The target was an EthD domain-containing protein from Actinomycetes, possibly one domain of a longer chain, and the binder was a 93-residue minibinder.

Target sequence: MHKLLVLYPHPTDPEAFKAHYEGTHLPLAAKLPGMLDHRYTFEVHAEPESPYFALFEADFPDAATMAAALASPEGQAVQADVPNYATGGAVVLDYPVLTR

Starting binder sequence: SHKAAAQKIIQSYLNSPKKIRQIAKDLKEVLSSGKVKNVNGAGFFYYIAAVFLKVMLENIDDDSEDSKKARKLIEEVLKEVKKLFEDFKKKHQ

Folding the sequences together gives this model.
Amino acid sequence: MHKLLVLYPHPTDPEAFKAHYEGTHLPLAAKLPGMLDHRYTFEVHAEPESPYFALFEADFPDAATMAAALASPEGQAVQADVPNYATGGAVVLDYPVLTR
Amino acid sequence: SHKAAAQKIIQSYLNSPKKIRQIAKDLKEVLSSGKVKNVNGAGFFYYIAAVFLKVMLENIDDDSEDSKKARKLIEEVLKEVKKLFEDFKKKHQ
């Protein structure tokens, strides 16, 4: 199991972010090949305040499947759409999931 | 299976120096396009290029001469994409 995590810093227009994200970006992301599951939120908590407005999590079988998904035509469409709503940019992390 | 499809894609890049070099060219193009406004935006595109290159390295599993050449090229391109991002950061200090 391998996870992709996208953290979105605060955008200039939060309502425009939410509308584009749910109306356009998430439908694109749902097409990623080999993605097992995904989830998101617009409510990220931290003290004294969160540096992030939103996050997205996706599950993949392994790192190779994730990397191939990001390189696919579907992944390229997802990447090309990010500047349309993410005015604060995006911080991307990936990691293997270890279980006992 | 998605794992088999992923391996085919990775092998197609490992077998193509042109495709490997194109990763840096594509990053350079997007970073110079005017669509990327800040360091976090540039960091996103740098991450995409870098993670694919690193996964390619992890999928080289022998010491053949072709594999040695691919490893060297991937490492060179990884340094190049990192430099593109560092140059972007300097311009946006």

The site combined a helical face rich in alanine, running from the target's Ala63 to Pro83, with a loop around Gly88 and a strand from Val91 to Asp94. Binder helix 3 lay across it, presenting Phe44, Phe45, Tyr47, Ile48, Phe52 and Val55, while helix 1 touched the target near Gly34 and from Pro61 to Ala68.

Every structure and every effect on binding described here was predicted by computer, not measured. Each round mutated the parent sequence, meaning the best design up to that point.

## Round 1: N40L

N40L left computed binding about level, and the starting design remained the parent. The binder's Asn40, on helix 3, had hydrogen-bonded to the backbone of target Gly88 and rested against Gly89. Leucine cannot make that bond but kept the Gly89 contact, so the bond was apparently dispensable or offset by nonpolar packing.

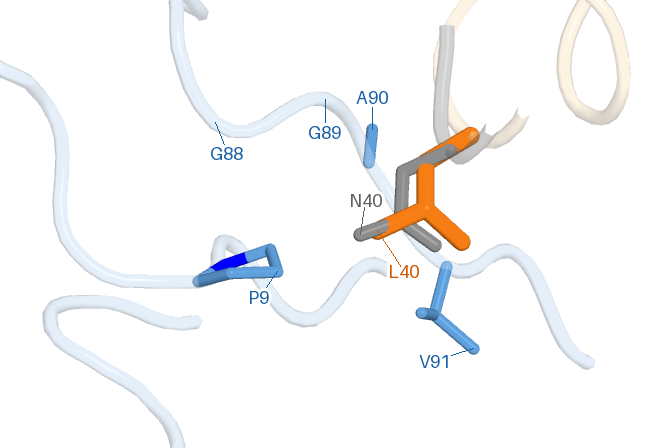
N40L near target Pro9 and Gly88 to Val91, with the old side chain gray, the new one orange and target residues blue. Only one of the repeated predictions is pictured each time, with dashes for its possible hydrogen bonds; a bond that most other predictions lack is treated as absent in the text.

## Round 2: I10V

I10V was expected to reduce affinity and was dropped. On binder helix 1, Ile10 had reached target Ala64, whereas valine, one carbon shorter, made no lasting contact. An alanine projects very little, so the binder probably had to supply the reach.

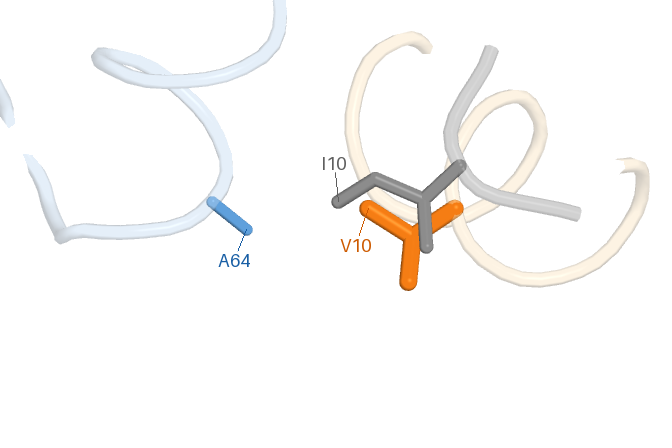
I10V beside target Ala64.

## Round 3: G41L

With G41L, computed binding went up, and this became the parent sequence. The binder's Gly41 had only grazed target Gly89, but leucine settled against both Gly89 and Pro83. It probably filled vacant space beside the nonpolar proline ring, and leucine also suits a helix better than glycine does.

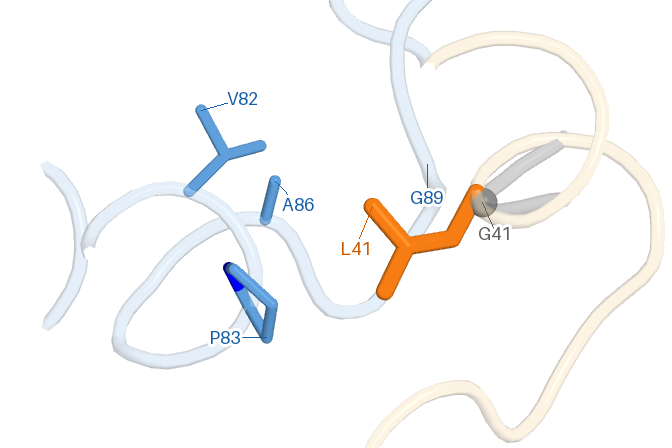
G41L among target Val82, Pro83, Ala86 and Gly89.

## Round 4: F45L/V51A

F45L/V51A sent computed binding sharply down and was discarded. The binder's Phe45 had spanned target Gln79 and Pro83, while leucine reached only Gln79. Ala51 merely brushed target Ala67, where valine had lightly touched Met66, Leu70 and Asp94. The binder shifted, gaining contacts elsewhere but losing hydrogen bonds to the target's Thr87 and Gly88 backbone. Shrinking two helix 3 side chains may have unseated it, though their shares could not be separated.

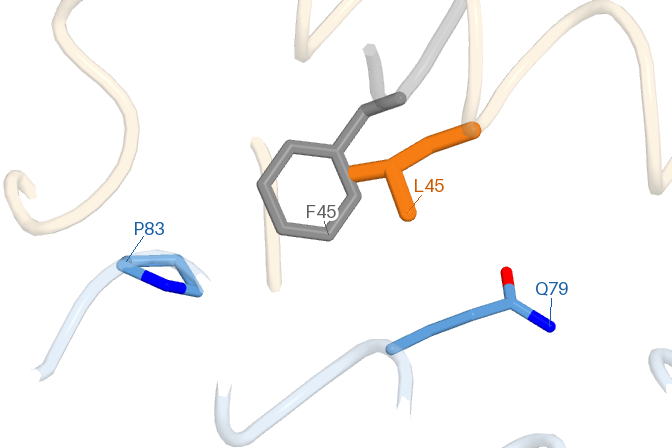
F45L beside target Gln79 and Pro83.

## Round 5: F45K/F52D

F45K/F52D was expected to reduce affinity greatly, so the parent stood. The binder's Phe45 had covered target Gln79 and Pro83, and Phe52 had covered Ala67 and Ala71. With both rings replaced, no reliable binding arrangement emerged. Charges would plausibly be costly to bury against these uncharged patches.

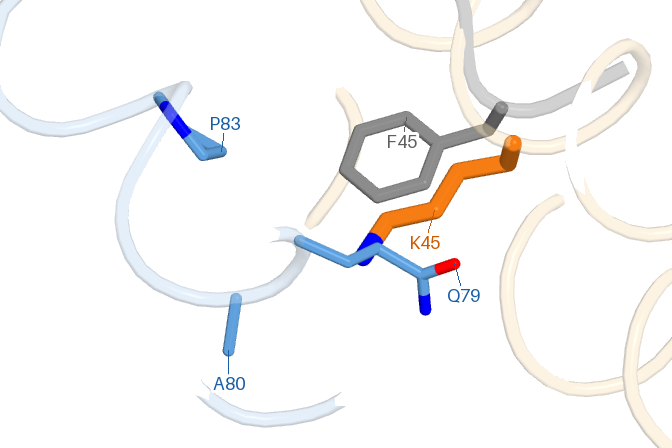
F45K with target Gln79, Ala80 and Pro83.

## Round 6: N40L/V51K

Computed binding rose with N40L/V51K, and both mutations entered the parent sequence. The binder's Leu40 gave up the Gly88 hydrogen bond and this time lay against target Val91. Lys51 turned valine's glancing contacts into packing on target Met66 and Asp94, plus a salt bridge to Asp94. Lysine suits such a spot, having a nonpolar stem and a charged tip.

Elsewhere, binder Lys3 gained a salt bridge to target Asp62 and binder Tyr47 a hydrogen bond to the Asp94 backbone, while a few other contacts lapsed. The earlier neutral result for N40L pointed toward Lys51, but V51K was never tested alone.

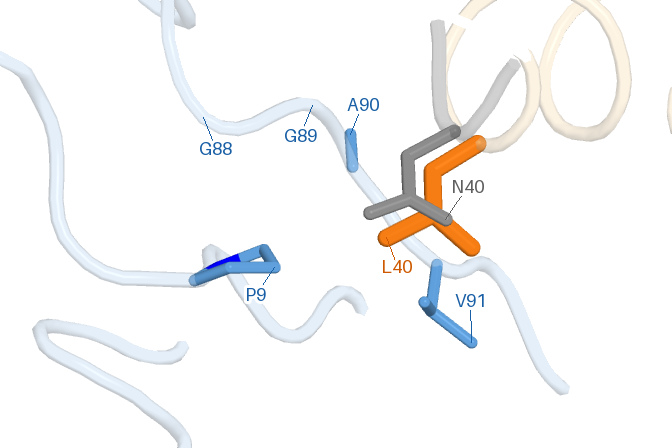
N40L with target Pro9, Gly88, Gly89, Ala90 and Val91.

## Round 7: K3R

K3R made no appreciable difference to computed binding and was not retained. Like lysine, the binder's Arg3 touched target Pro61 and paired with Asp62. It added packing on Asp62 and a hydrogen bond to the Pro61 backbone, but either positive residue seemed adequate at this end of helix 1.

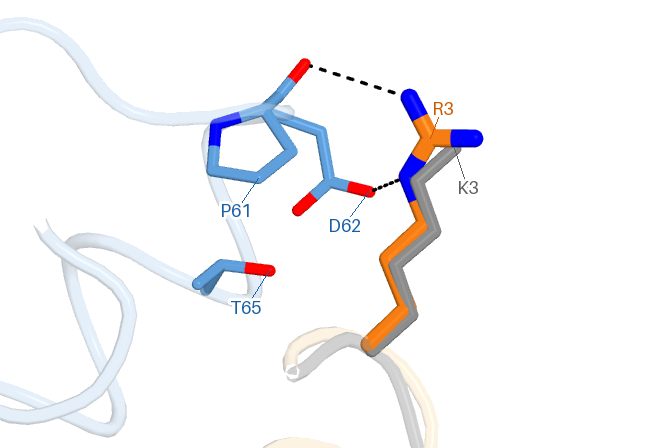
K3R near target Pro61, Asp62 and Thr65.

## Round 8: Y47F/V55L

For Y47F/V55L, computed binding fell steeply, and the pair was rejected. The binder's Tyr47 had lain along target Val92 to Asp94, hydrogen-bonding to both the side chain and backbone of Asp94. Phenylalanine, lacking the hydroxyl, lost both bonds and the Leu93 contact. Binder Leu55 met target Ala64 and Ala67 as valine had, yet helix 1 lost contacts with Pro61 and Ala64. The missing hydroxyl, the added bulk or both could have been responsible.

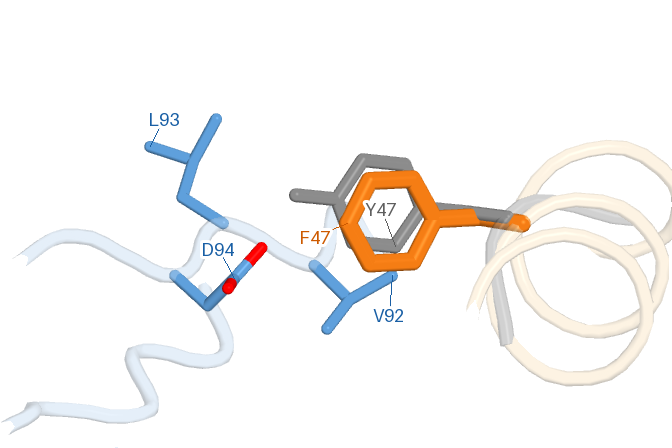
Y47F alongside target Val92, Leu93 and Asp94.

## Round 9: V55Y

V55Y alone was expected to reduce affinity substantially and was set aside. Binder Val55 had fitted against target Ala64 and Ala67, whereas tyrosine lay on Ala63 and Ala67. Helix 1 lost its contacts with target Pro61, Asp62 and Thr65. As with leucine, a larger residue here coincided with a looser helix 1, suggesting little room to spare.

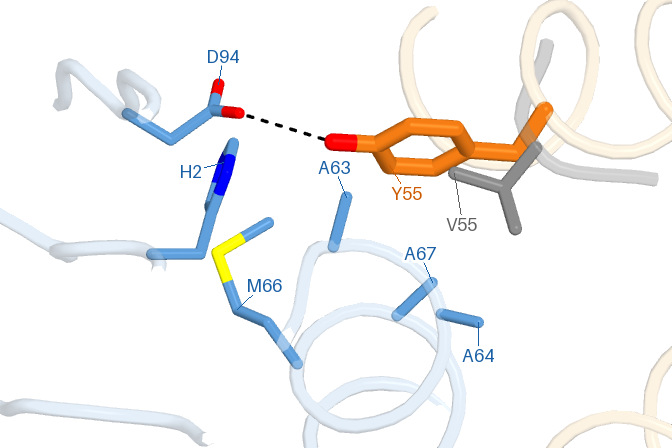
V55Y among target His2, Ala63, Ala64, Met66, Ala67 and Asp94.

## Round 10: L40N

The reversion L40N brought computed binding down, so leucine stayed. The binder's restored asparagine lost the packing on target Val91 and only skimmed Pro9 and Gly88 to Ala90, without recovering its original hydrogen bond. The salt bridge from binder Lys3 to target Asp62 also disappeared. Leu40 thus mattered in a background containing Leu41 and Lys51, perhaps because it could now reach Val91.

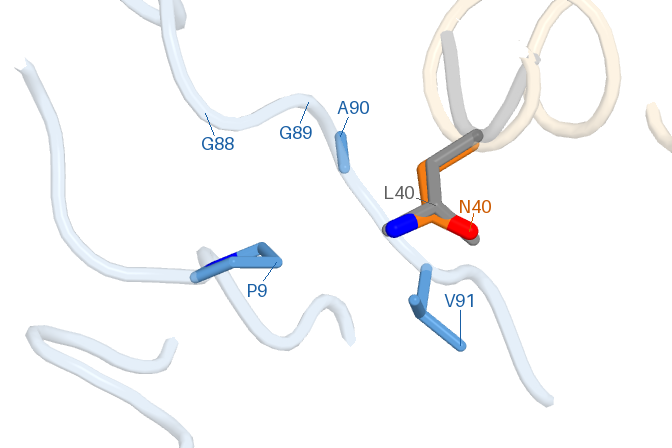
L40N near target Pro9 and Gly88 to Val91.

## Round 11: N38Y/F45T

A large drop in computed binding followed N38Y/F45T, which went no further. In a binder loop, Asn38 had hydrogen-bonded to the backbone of target Thr87, a residue that tyrosine scarcely reached. Binder Thr45 kept target Gln79 but lost Pro83, and Leu40 came off target Val91. Every replacement of Phe45 had now accompanied a severe loss, although always with a second mutation.

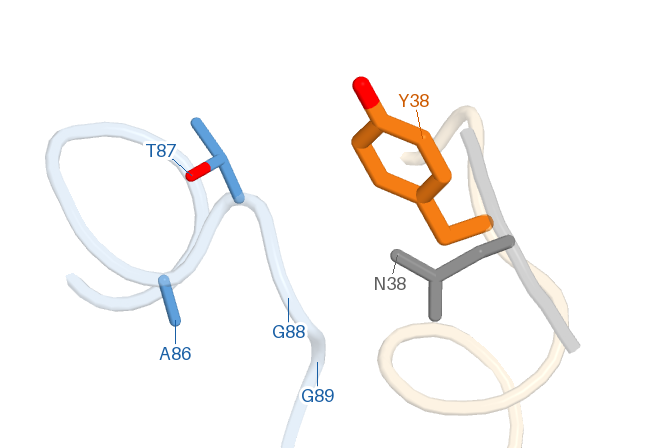
N38Y by target Ala86, Thr87, Gly88 and Gly89.

## Round 12: Q7N

Computed binding was essentially unchanged by Q7N, and the parent was kept. Gln7, on binder helix 1, had only brushed target Ala64, and the shorter asparagine made no persistent contact. There was apparently little to lose.

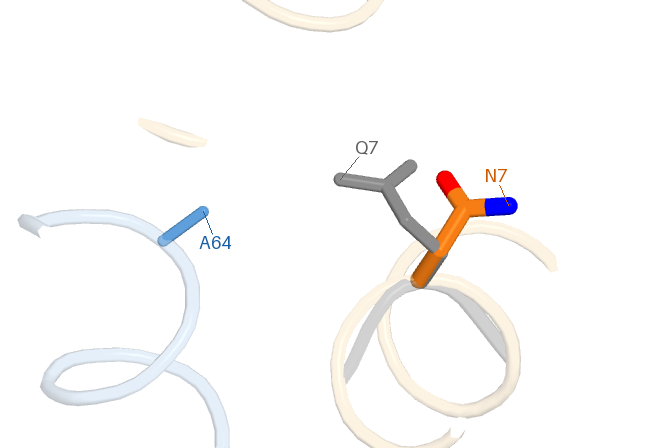
Q7N near target Ala64.

## Round 13: F44V

F44V was expected to leave affinity much the same and was not adopted. The binder's Phe44 had contacted target Val82, Ala90 and Val92, and valine held the latter two. Binder Leu40 lost target Val91 and Tyr47 lost its backbone hydrogen bond, while Phe52 gained target Ala68. Despite its central location, position 44 seemed able to manage with a smaller hydrophobic residue.

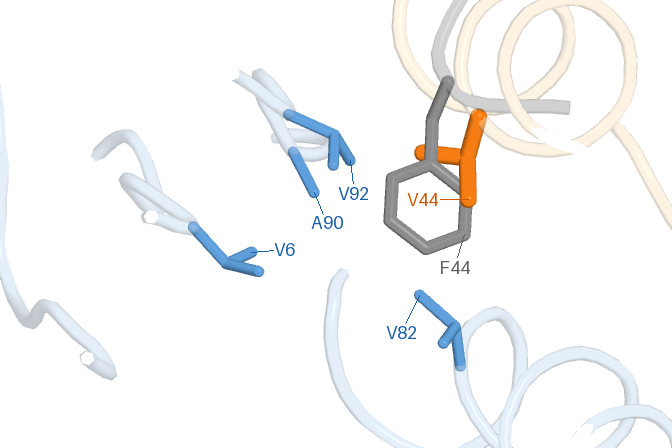
F44V facing target Val6, Val82, Ala90 and Val92.

## Round 14: K3R/A50K

K3R/A50K was expected to enhance affinity and became the parent sequence. The binder's Arg3 kept the salt bridge to target Asp62 and exchanged packing on Pro61 for a hydrogen bond to its backbone. Position 50, on helix 3, made no sustained target contact as either alanine or lysine. Binder Leu40 gained target Pro9, and Phe44 gained target Val6.

Because K3R alone had been neutral on the same parent, Lys50 seemed to contribute, by itself or with Arg3. Its contacts did not explain how, though longer-range attraction to the acidic target was one possibility.

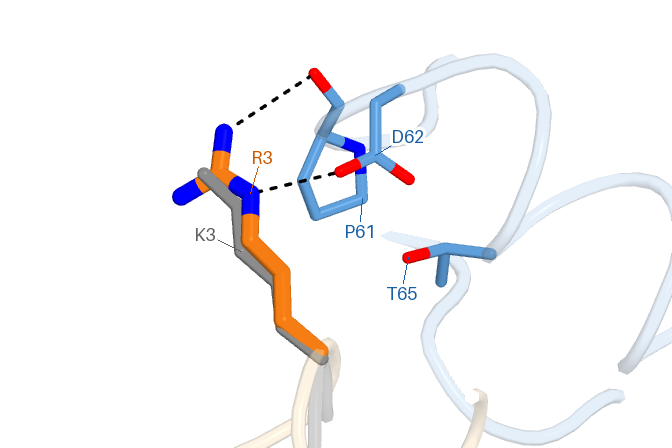
K3R with target Pro61, Asp62 and Thr65.

## Round 15: A6H

A6H lowered computed binding and was abandoned. Histidine rested on target Thr65 just as the binder's Ala6 had, and Ile9 gained target Ser72, but Arg3 lost its salt bridge to target Asp62. The larger ring may have nudged helix 1 out of position.

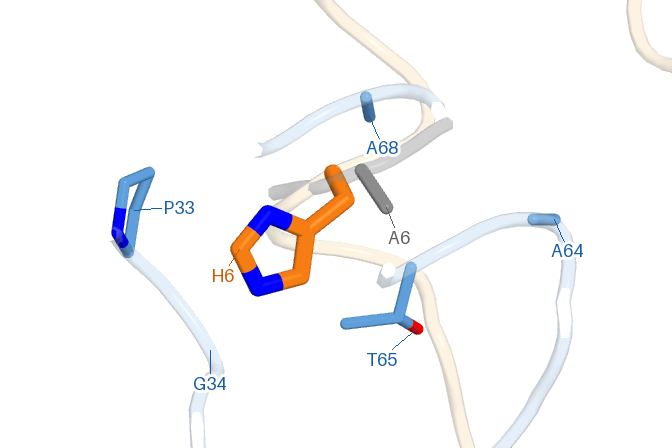
A6H among target Pro33, Gly34, Ala64, Thr65 and Ala68.

## Round 16: I9L/F52W

After I9L/F52W, computed binding held roughly steady, and the parent remained. Binder Leu9 added target Ala71 to isoleucine's contact with Ala68, while Trp52 added Ala68 to phenylalanine's Ala67 and Ala71. This shallow alanine patch apparently accommodated more bulk without rewarding it.

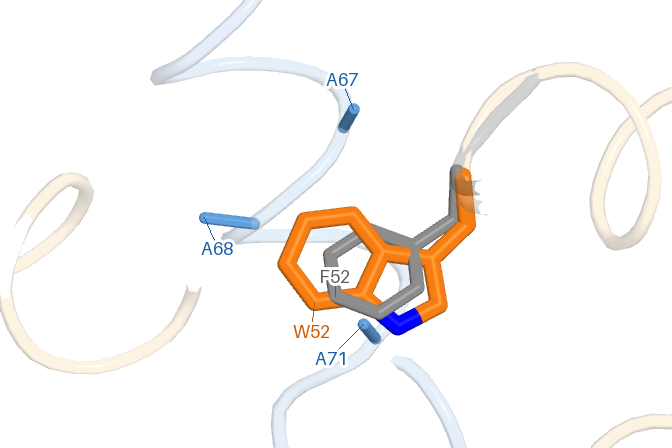
F52W over target Ala67, Ala68 and Ala71.

## Round 17: K35R/F52V

K35R/F52V produced little change in computed binding and was not carried forward. In the binder loop, Arg35 kept lysine's contact with target Pro83 and added hydrogen bonds to Asn84 and the Ala80 backbone. Binder Val52 largely lost the packing on target Ala67 and Ala71, but binder Tyr13 now packed against Ala71 and bonded to its backbone. These gains may have masked a cost of removing the ring.

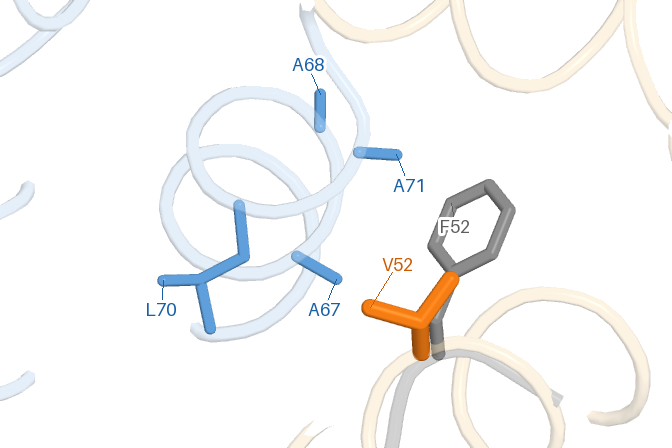
F52V over target Ala67, Ala68, Leu70 and Ala71.

## Round 18: N38E/Y47G

Computed binding went down with N38E/Y47G, and neither mutation was kept. Binder Glu38 only skirted target Thr87 to Gly89, as asparagine did in this parent. Gly47 lost all of tyrosine's packing and hydrogen bonds at target Val92 and Asp94, making it the likelier cause. The drop was milder than for Y47F/V55L on the previous parent, hinting that Leu55 had added to that loss.

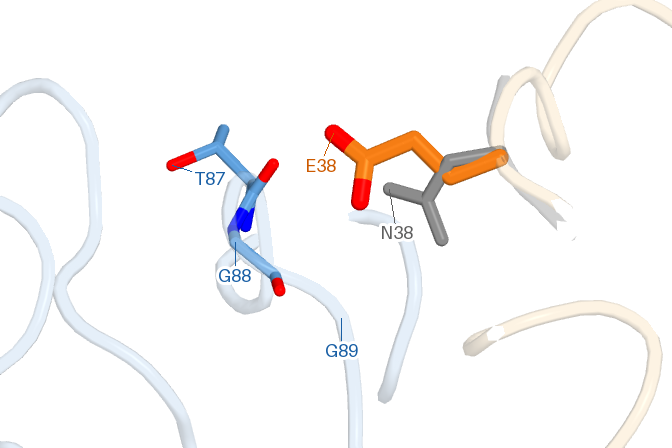
N38E beside target Thr87, Gly88 and Gly89.

## Round 19: H2Q/I48S

H2Q/I48S was expected to reduce affinity severely, leaving the parent in place. Binder Gln2 touched target Gly34 as histidine had. Ser48 hydrogen-bonded to target Gln79 but gave up isoleucine's packing on Leu70 and Gln79, and binder Leu40 and Phe44 lost contacts with target Pro9, Val6 and Ala90. A small polar residue in the middle of the hydrophobic face was the more plausible cause, though it was not tested separately.

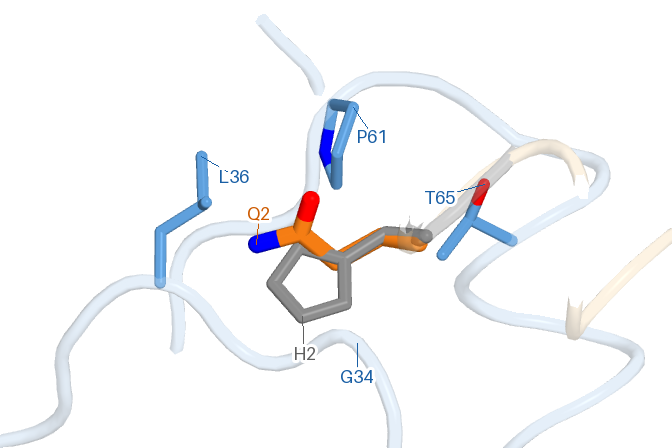
H2Q near target Gly34, Leu36, Pro61 and Thr65.

## The final design

The best design came from round 14 and carried K3R/N40L/G41L/A50K/V51K. Its computed binding was far above that of the start, and its interface was predicted with confidence.

Final binder sequence: SHRAAAQKIIQSYLNSPKKIRQIAKDLKEVLSSGKVKNVLLAGFFYYIAKKFLKVMLENIDDDSEDSKKARKLIEEVLKEVKKLFEDFKKKHQ

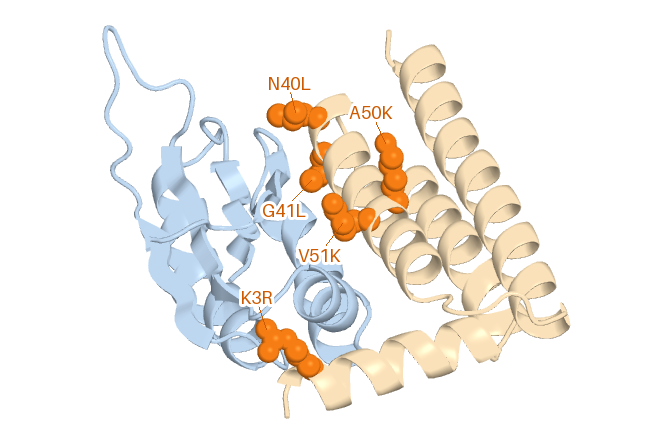
The final complex, with the target pale blue, the binder pale orange and side chains that differ from the start as orange spheres.

## What the target wants from a binder

The predictions favored a hydrophobic face on binder helix 3, with Leu40 against target Pro9 and Val91, Leu41 and Phe45 against Pro83, Ile48 against Leu70 and Gln79, and a compact Val55 against Ala64 and Ala67. Binder position 44 tolerated valine, and position 52 took tryptophan or valine alongside other mutations.

They also favored polar partners for the target's aspartates, namely binder Tyr47 and Lys51 at Asp94, and lysine or arginine at position 3 for Asp62. Lys50 appeared useful without direct contact. The evidence for positions 45, 47, 48, 50 and 51 came from paired mutations and was less certain.

The predictions argued against bulk at binder positions 6 and 55, shortening Ile10, replacing Tyr47, small or polar residues at 45 and 48, and charging 45 and 52 together.